Designing a nanobody against the biofilm growth-associated repressor

The target is the biofilm growth-associated repressor from Kiritimatiellales.

Target sequence: MLIPMATKQTECALDKMAPEFVGQAADMLRLLAHPARLRIVDALNSMGELSVHAITEHLDIAQAATSQHLNQMRRVGLVKAERRGKEVWYSIADARPIALLNCLCNCCERNE

Starting nanobody, numbered sequentially along the chain: EVQLVESGGGLVQAGGSLRLSCVASGITSNLDEAAWYRQPPGNERDWVATIYKDETGYADSVKGRFTVSRDNAKNTLYLQMNSLEPEDTATYYCWDRRNRIWGQGTLVTVSS

The predicted pose of the binder on its target:
């Protein structure tokens, strides 16, 4: 009993994805198009969770700007927040930015 | 040059305890921005616990069972692991953010 081989898709195509997914992907890319937000993703990926204070020191920018970035990222579901005493701690809530960052780092550093 | 050496791993029965140590040599950061990761056999590296100055954070799977701490005088980071489960079986790695270095790892095997 032989089953015909399934035809593989030649490439990933956006027109084969649900419209809501494409819109969400666009929103994620728009938000990540900022050096500070990319650095937030990198820091959280390497340290797991960080307080707003620690992220602010890592970025070396004003705390108000750090909080603004984190709130924007939280609203679209890229990060999640947990209050612990006097500080709010953040962690990655969506793995897609990590995959994107890894791709960007590998592609930009190739020597060929 | 800066090096991290983990120790304290071994074979332990489920429900048991282990204390891991990570000693830094040639380092100036005092491991005050550091984390523990683990890599289960055949799987990706997972974040376990973070220390940032006086603040600590934990993965949901280890909260209440694991405690990260450091001894500034000995330049040592600790991971106290209690109520161990077979799912905790992994190679545990120390990560120092300031120098961006990993230790060699120490294997923890939890038998049922």
């Amino acid at each position: 009993m032989l089953i015909p081989m399934a035809t593989k898709q030649t490439e990933c195509a956006l027109d084969k994805m649900a419209p809501e997914f494409v819109g969400q992907a666009a929103d994620m890319l728009r938000l990540l198009a900022h050096p500070a937000r990319l650095r937030i993703v990198d820091a959280l990926n390497s340290m797991g969770e960080l307080s707003v204070h620690a992220i602010t020191e890592h970025l070396d920018i004003a705390q108000a700007a750090t909080s603004q970035h984190l709130n924007q990222m939280r609203r679209v579901g890229l990060v999640k927040a947990e209050r612990r005493g006097k500080e709010v701690w953040y962690s990655i809530a969506d793995a897609r930015p990590i995959a994107l960052l890894n791709c960007l780092c590998n592609c930009c550093e190739r020597n060929e | 040059e800066v090096q991290l050496v983990e120790s304290g791993g071994g074979l332990v029965q489920a429900g048991g305890s282990l204390r891991l140590s990570c000693v830094a040599s040639g380092i100036t950061s005092n491991l005050d921005e550091a984390a523990w990761y683990r890599q289960p056999p055949g799987n990706e590296r997972d974040w376990v616990a973070t220390i940032y100055k006086d603040e600590t954070g934990y993965a949901d799977s280890v909260k209440g069972r694991f405690t990260v701490s450091r001894d500034n005088a000995k330049n040592t980071l600790y991971l106290q692991m209690n109520s161990l489960e077979p799912e905790d079986t992994a190679t545990y790695y120390c990560w120092d953010r300031r120098n961006r270095i990993w230790g060699q790892g120490t294997l923890v095997t939890v038998s049922s």

All structures and binding outcomes here come from computer prediction, and none has been measured in an experiment.

Claim: the E33D/R100S mutant is a better predicted binder than the starting nanobody. Agree or disagree?

Prediction: Disagree; it binds worse. The mutations shorten an acidic side chain in CDR1 and remove a positive charge from CDR3. Neither sequence settles into a reliable position on the target, so contacts cannot explain the difference. The starting nanobody remains the parent sequence, the best design so far and the basis for further mutations.

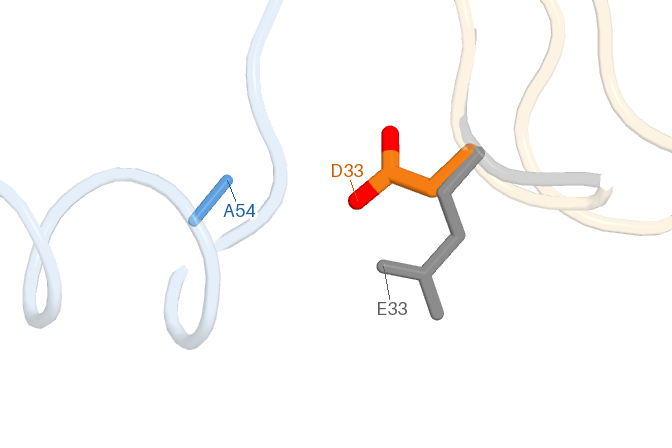
E33D near target A54, with the old binder laid onto the new pose; close-ups show old side chains in gray, new ones in orange and target residues in blue. The close-ups each come from a single predicted structure, whose polar contacts are dashed; some don't hold up in repeat predictions, and the text doesn't count them.

Does the G57L/R97Q mutant lose predicted affinity for the target?

Prediction: Yes, affinity is lost. A branched hydrocarbon replaces a flexible glycine in CDR2, and a neutral amide replaces an arginine in CDR3. Again there is no dependable complex to interpret, and both mutations are dropped.

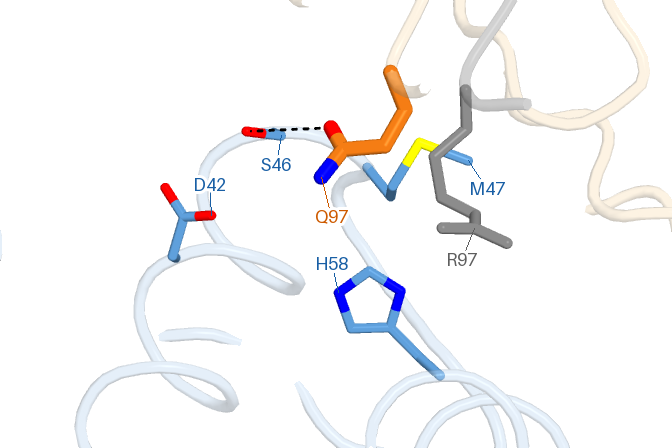
R97Q beside target D42, S46, M47 and H58.

Does Y52F/G57S undermine the parent sequence's modelled binding?

Prediction: No, it improves on it. With these two CDR2 mutations, a credible complex appears. Binder F52 rests against target M47, L50 and H58, a largely nonpolar patch that may suit a ring without tyrosine's hydroxyl. Binder S57 gains a hydroxyl, hydrogen bonds to the backbone of target E49, and lies against E49 and W89. Either mutation could be responsible, and both enter the parent sequence.

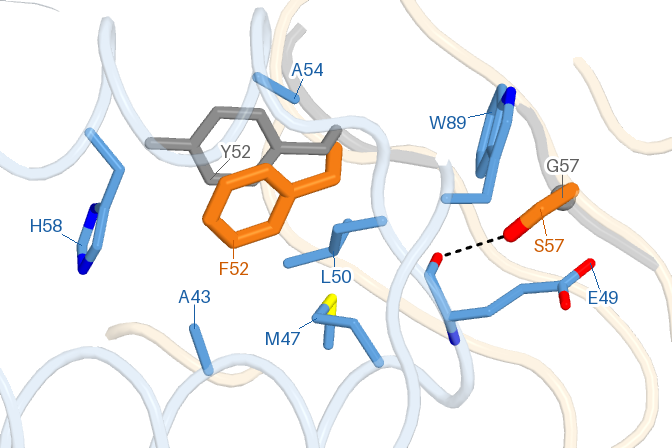
Y52F/G57S among target M47, E49, L50, H58 and W89, with the old binder laid onto the new pose.

Could A35Y/T56M weaken the predicted interaction with the target?

Prediction: Yes, it likely weakens it greatly. In the parent sequence, binder A35 in CDR1 only grazes target S46 and M47, and binder T56 in CDR2 brushes target W89. Both replacements are larger, and the mutant has no reliable placement. A light contact need not mean spare room, and tyrosine in particular may crowd the target. The pair is discarded.

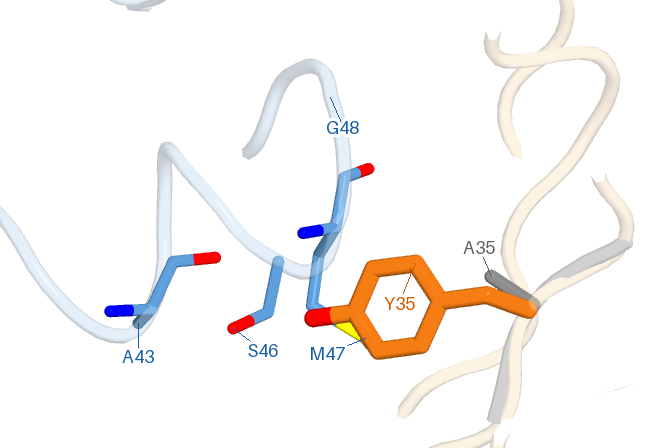
A35Y beside target S46, M47 and G48, with the mutant laid onto the parent sequence's pose.

Claim: F52P/R97K is predicted to bind better than the parent sequence. Agree or disagree?

Prediction: Disagree; it binds far worse. Proline removes the ring that covers target M47, L50 and H58, and it restricts the CDR2 backbone. Lysine keeps the charge of binder R97, which forms a salt bridge with target D42 and lies along S46 and M47. Keeping that charge is not enough to hold a defined complex in this pair, and the parent sequence stands.

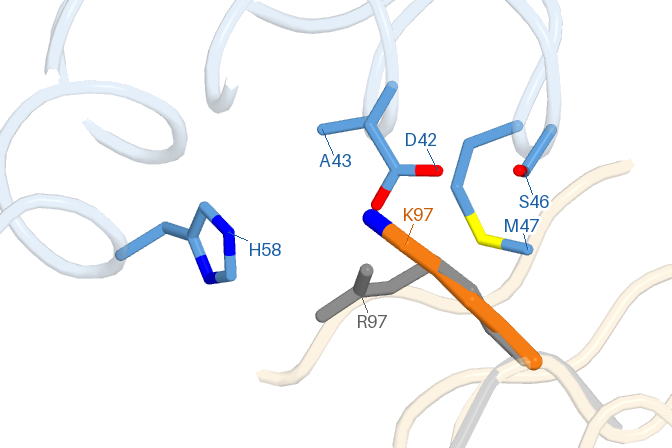
R97K beside target D42, S46 and M47, with the mutant laid onto the parent sequence's pose.

Does the E55W/S57K mutant give up predicted affinity?

Prediction: Yes, a great deal. In the parent sequence's CDR2, E55 hydrogen bonds to target S51, and S57 sits against target E49 and W89. Tryptophan cannot accept a hydrogen bond as glutamate does. Lysine might seem a good partner for target E49, but it may be too long for this spot. No convincing complex remains, and neither mutation is kept.

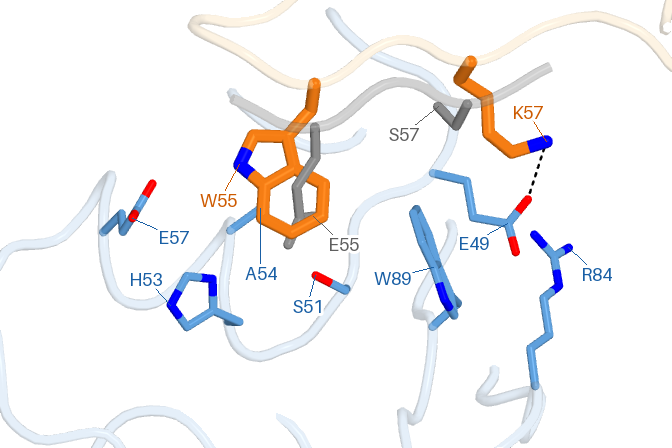
E55W/S57K near target E49, S51 and W89.

Does K53Y/R97T undermine what the parent sequence does well in the modelled complex?

Prediction: Yes, it undermines it severely. Binder K53 in CDR2 has only a glancing contact with target E57, while binder R97 pairs with target D42. The mutant removes two positive charges facing acidic residues, and its position becomes uncertain. Short threonine may also cover target S46 and M47 poorly. These causes cannot be separated, and the pair is set aside.

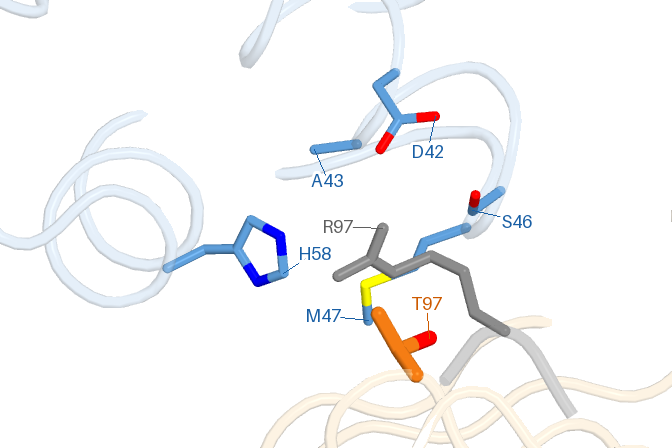
R97T near target D42, S46 and M47.

Could E33F/R97I weaken the computed interaction?

Prediction: Unlikely; it should strengthen it. Binder E33 hardly reaches target M47, whereas F33 lies against both M47 and H58. Binder I97 gives up the salt bridge to target D42 but keeps contact with M47. Surrounding that methionine with nonpolar side chains plausibly outweighs the lost charge pair.

The nanobody also shifts. Its F52 leaves target M47 and L50 for H53 and E57, its K53 forms a salt bridge with target E57, and its W47 loses contact with target E49. Both mutations are carried forward, with the credit undivided.

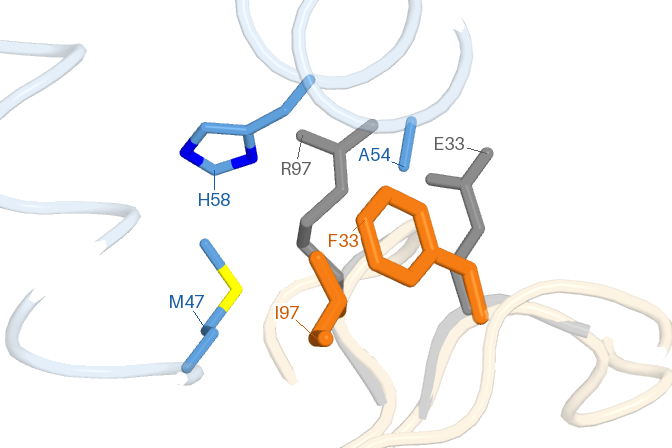
E33F/R97I around target M47, A54 and H58, with the old binder laid onto the new pose.

Claim: the F52T/E55N mutant surpasses the parent sequence in predicted binding. Agree or disagree?

Prediction: Disagree; it falls far short. Binder F52 now covers target H53, A54 and E57, a span that threonine is probably too small to match. Binder E55 hydrogen bonds to target S51 and leans on W89, although it is near the like charge of target E87. Asparagine removes that charge but has a shorter reach. The mutant has no dependable placement and is not kept.

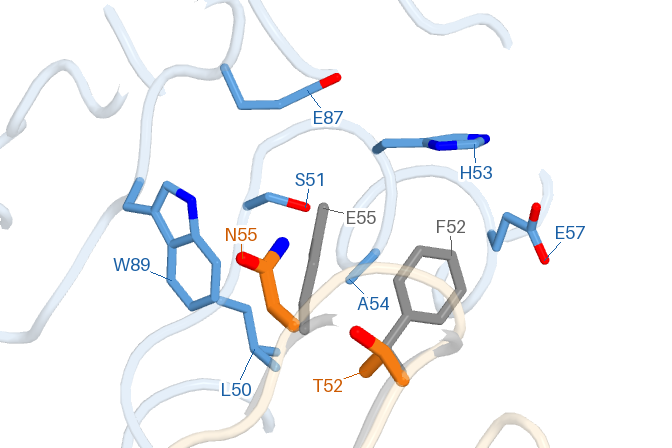
F52T/E55N near target S51, H53, A54, E57 and W89, with the mutant laid onto the parent sequence's pose.

Does A34L/I97L cost the nanobody predicted affinity?

Prediction: No, it gains affinity. Binder A34 in CDR1 has no consistent target contact, and L34 just reaches target M47. Binder L97 touches target A43, M47 and H58, where isoleucine touches only M47, so branching farther from the backbone may fit better. Binder F33 adds target L50 and A54, and binder A35 settles against M47.

Binder F52 loses target H53, and a salt bridge from binder R98 to target E57 disappears. Broader nonpolar contact seems to compensate, and both mutations join the parent sequence.

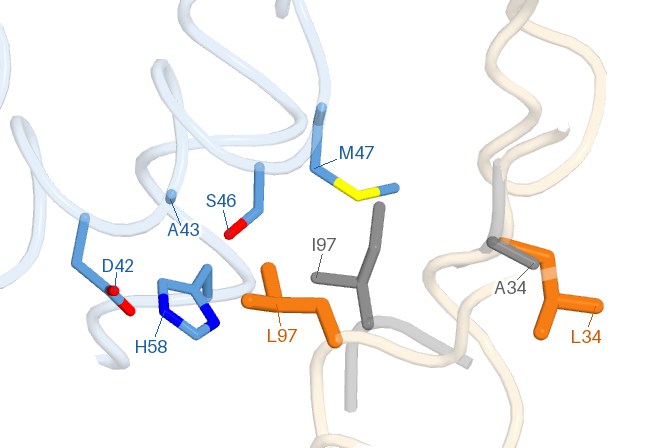
A34L/I97L near target A43, M47 and H58, with the old binder laid onto the new pose.

Does F33P/F52Y erode the parent sequence's predicted hold on the target?

Prediction: Yes, it weakens it. Binder F33 spans target M47, L50, A54 and H58, but proline retains only M47. Binder Y52 keeps target A54 and E57, adds H53 and hydrogen bonds to E57. Elsewhere, binder Y37 loses its hydrogen bond to the backbone of target N45, while binder K63 moves away from the like charge of target R84. The losses apparently outweigh the gains, and the parent sequence is unchanged.

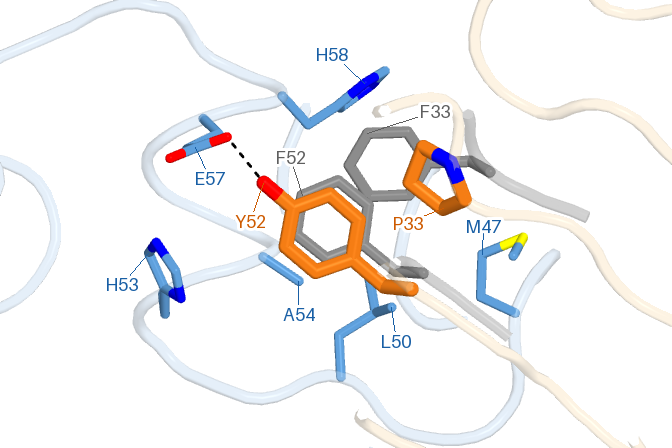
F33P/F52Y among target M47, L50, H53, A54, E57 and H58.

Could E55K/R100F loosen the modelled interaction?

Prediction: Yes, and by a large margin. Lysine at binder position 55 might attract target E87, but it replaces the glutamate that hydrogen bonds to target S51. Phenylalanine cannot make binder R100's salt bridge with target D42. Either loss might explain why no well-defined complex forms, and both mutations are dropped.

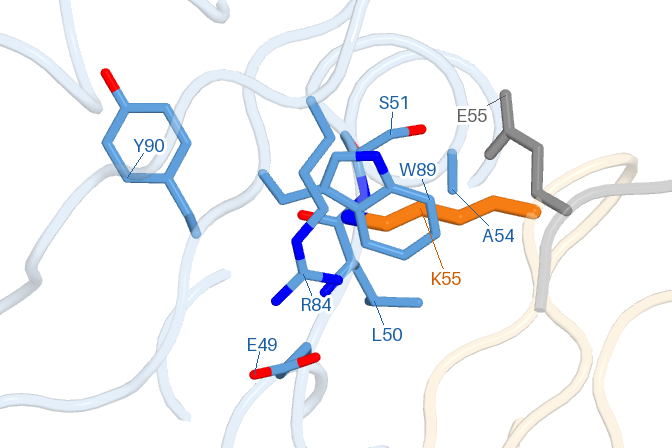
E55K near target E49, S51 and W89, with the mutant laid onto the parent sequence's pose.

Claim: the T50S/L97M mutant is a better predicted binder than the parent sequence. Agree or disagree?

Prediction: Disagree; it is about equal. Serine in CDR2 preserves both of binder T50's interactions with target M47, close contact and a hydrogen bond to its backbone. Binder M97 keeps target A43, M47 and H58 and adds S46, while binder A35 loses contact with M47. Keeping a hydroxyl and a nonpolar chain appears to preserve the fit. With no clear gain, T50 and L97 stay.

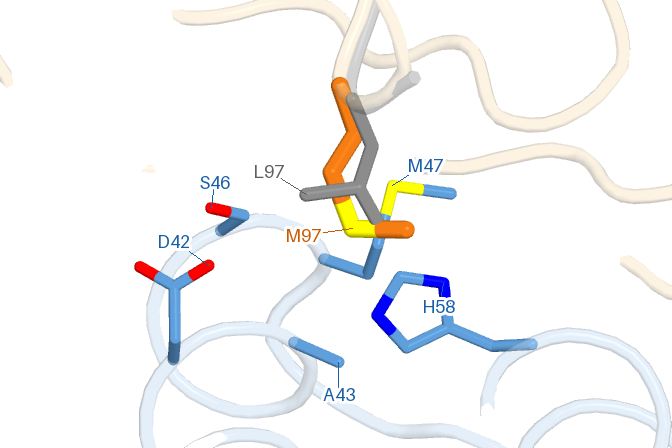
L97M among target A43, S46, M47 and H58.

Does the T50F/R100Y mutant lose affinity in the model?

Prediction: Yes, the loss is large. Unlike serine, phenylalanine at binder position 50 has no hydroxyl to offer the backbone of target M47, and it needs much more space. Tyrosine also removes the charge that pairs binder R100 with target D42. The nanobody's position becomes unreliable, possibly for both reasons, and the mutant is discarded.

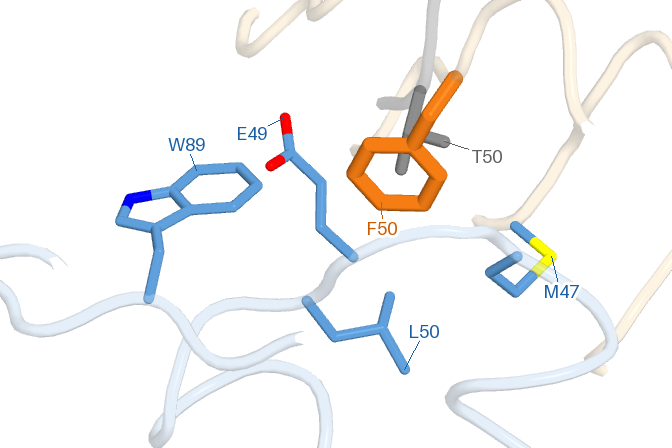
T50F beside target M47, E49, L50 and W89.

Does F33N/F52Y undermine what the parent sequence achieves in the prediction?

Prediction: Yes, badly. Binder N33 touches only target M47, giving up L50, A54 and H58. Binder Y52 contacts target H53, A54 and E57, this time without a hydrogen bond, and binder S57 gains one to target E49. This mutant differs from F33P/F52Y only at position 33, so its steeper drop suggests that a polar amide suits the patch even less than proline. The parent sequence stands.

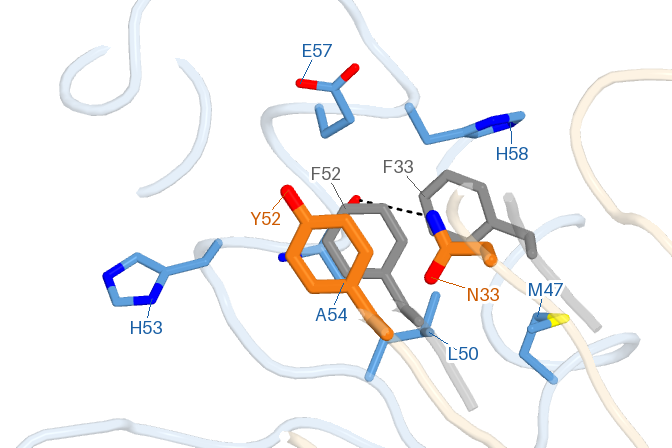
F33N/F52Y among target M47, L50, H53, A54, E57 and H58.

Could A35V/S57D weaken predicted binding?

Prediction: Yes, it likely weakens it sharply. Binder A35 already sits against target M47, so even valine may be too bulky. Binder S57 lies against target E49 and W89, where aspartate would put one negative charge beside another. No trustworthy complex remains to distinguish these explanations, and neither mutation is kept.

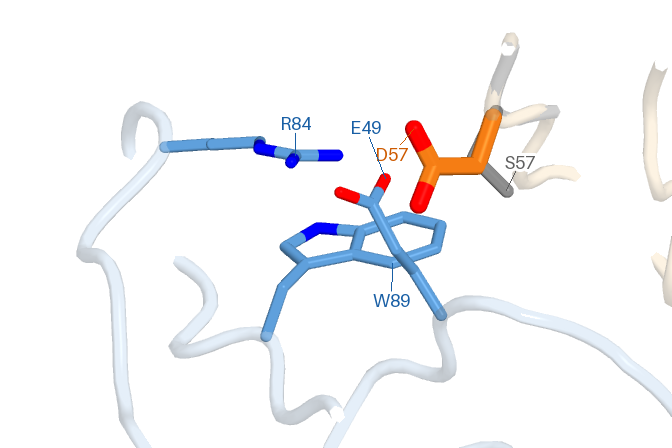
S57D near target E49, R84 and W89, with the mutant laid onto the parent sequence's pose.

Claim: S57Q/L97P improves on the parent sequence's predicted binding. Agree or disagree?

Prediction: Disagree; it binds far worse, with no settled position on the target. Glutamine is neutral but longer than serine, and may not fit beside target E49 and W89. Proline constrains CDR3 and probably cannot match leucine's reach across target A43, M47 and H58. Both mutations are dropped.

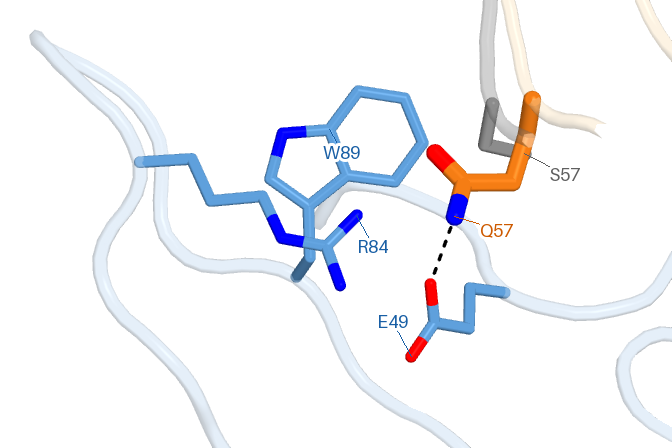
S57Q near target E49, R84 and W89.

The best design overall carries E33F/A34L/Y52F/G57S/R97L. It is predicted to bind far better than the starting nanobody, although confidence in its interface is only moderate.

Final nanobody: EVQLVESGGGLVQAGGSLRLSCVASGITSNLDFLAWYRQPPGNERDWVATIFKDETSYADSVKGRFTVSRDNAKNTLYLQMNSLEPEDTATYYCWDLRNRIWGQGTLVTVSS

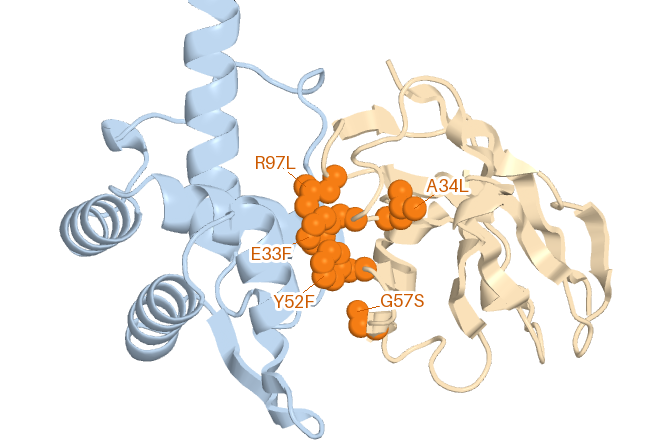
The final complex, with the target in pale blue, the nanobody in pale orange and side chains that differ from the start as orange spheres.

The predictions favor a nonpolar cradle around target M47 and neighboring A43, L50, A54 and H58. Binder F33 and L97 supply much of it, with methionine apparently tolerated at 97. A second aromatic ring, binder F52, covers target A54 and E57. Framework residues help too: binder Y37 hydrogen bonds to the backbone of target N45 and S46, and binder W47 to that of M47. In CDR3, W95 rests on target S46.

Around this core, the predictions favor small binder side chains: alanine at 35, threonine or serine at 50 to bond to the backbone of target M47, and serine at 57 beside target E49 and W89. They also favor keeping binder E55 for target S51 and binder R100 for target D42.

Predicted binding suffers in mutants that add bulk at binder positions 35, 50 or 57, remove the aromatic ring at 33 or 52, put proline at 97, or replace E55 or R100. Because every mutant carries two mutations, these single-position preferences remain inferences.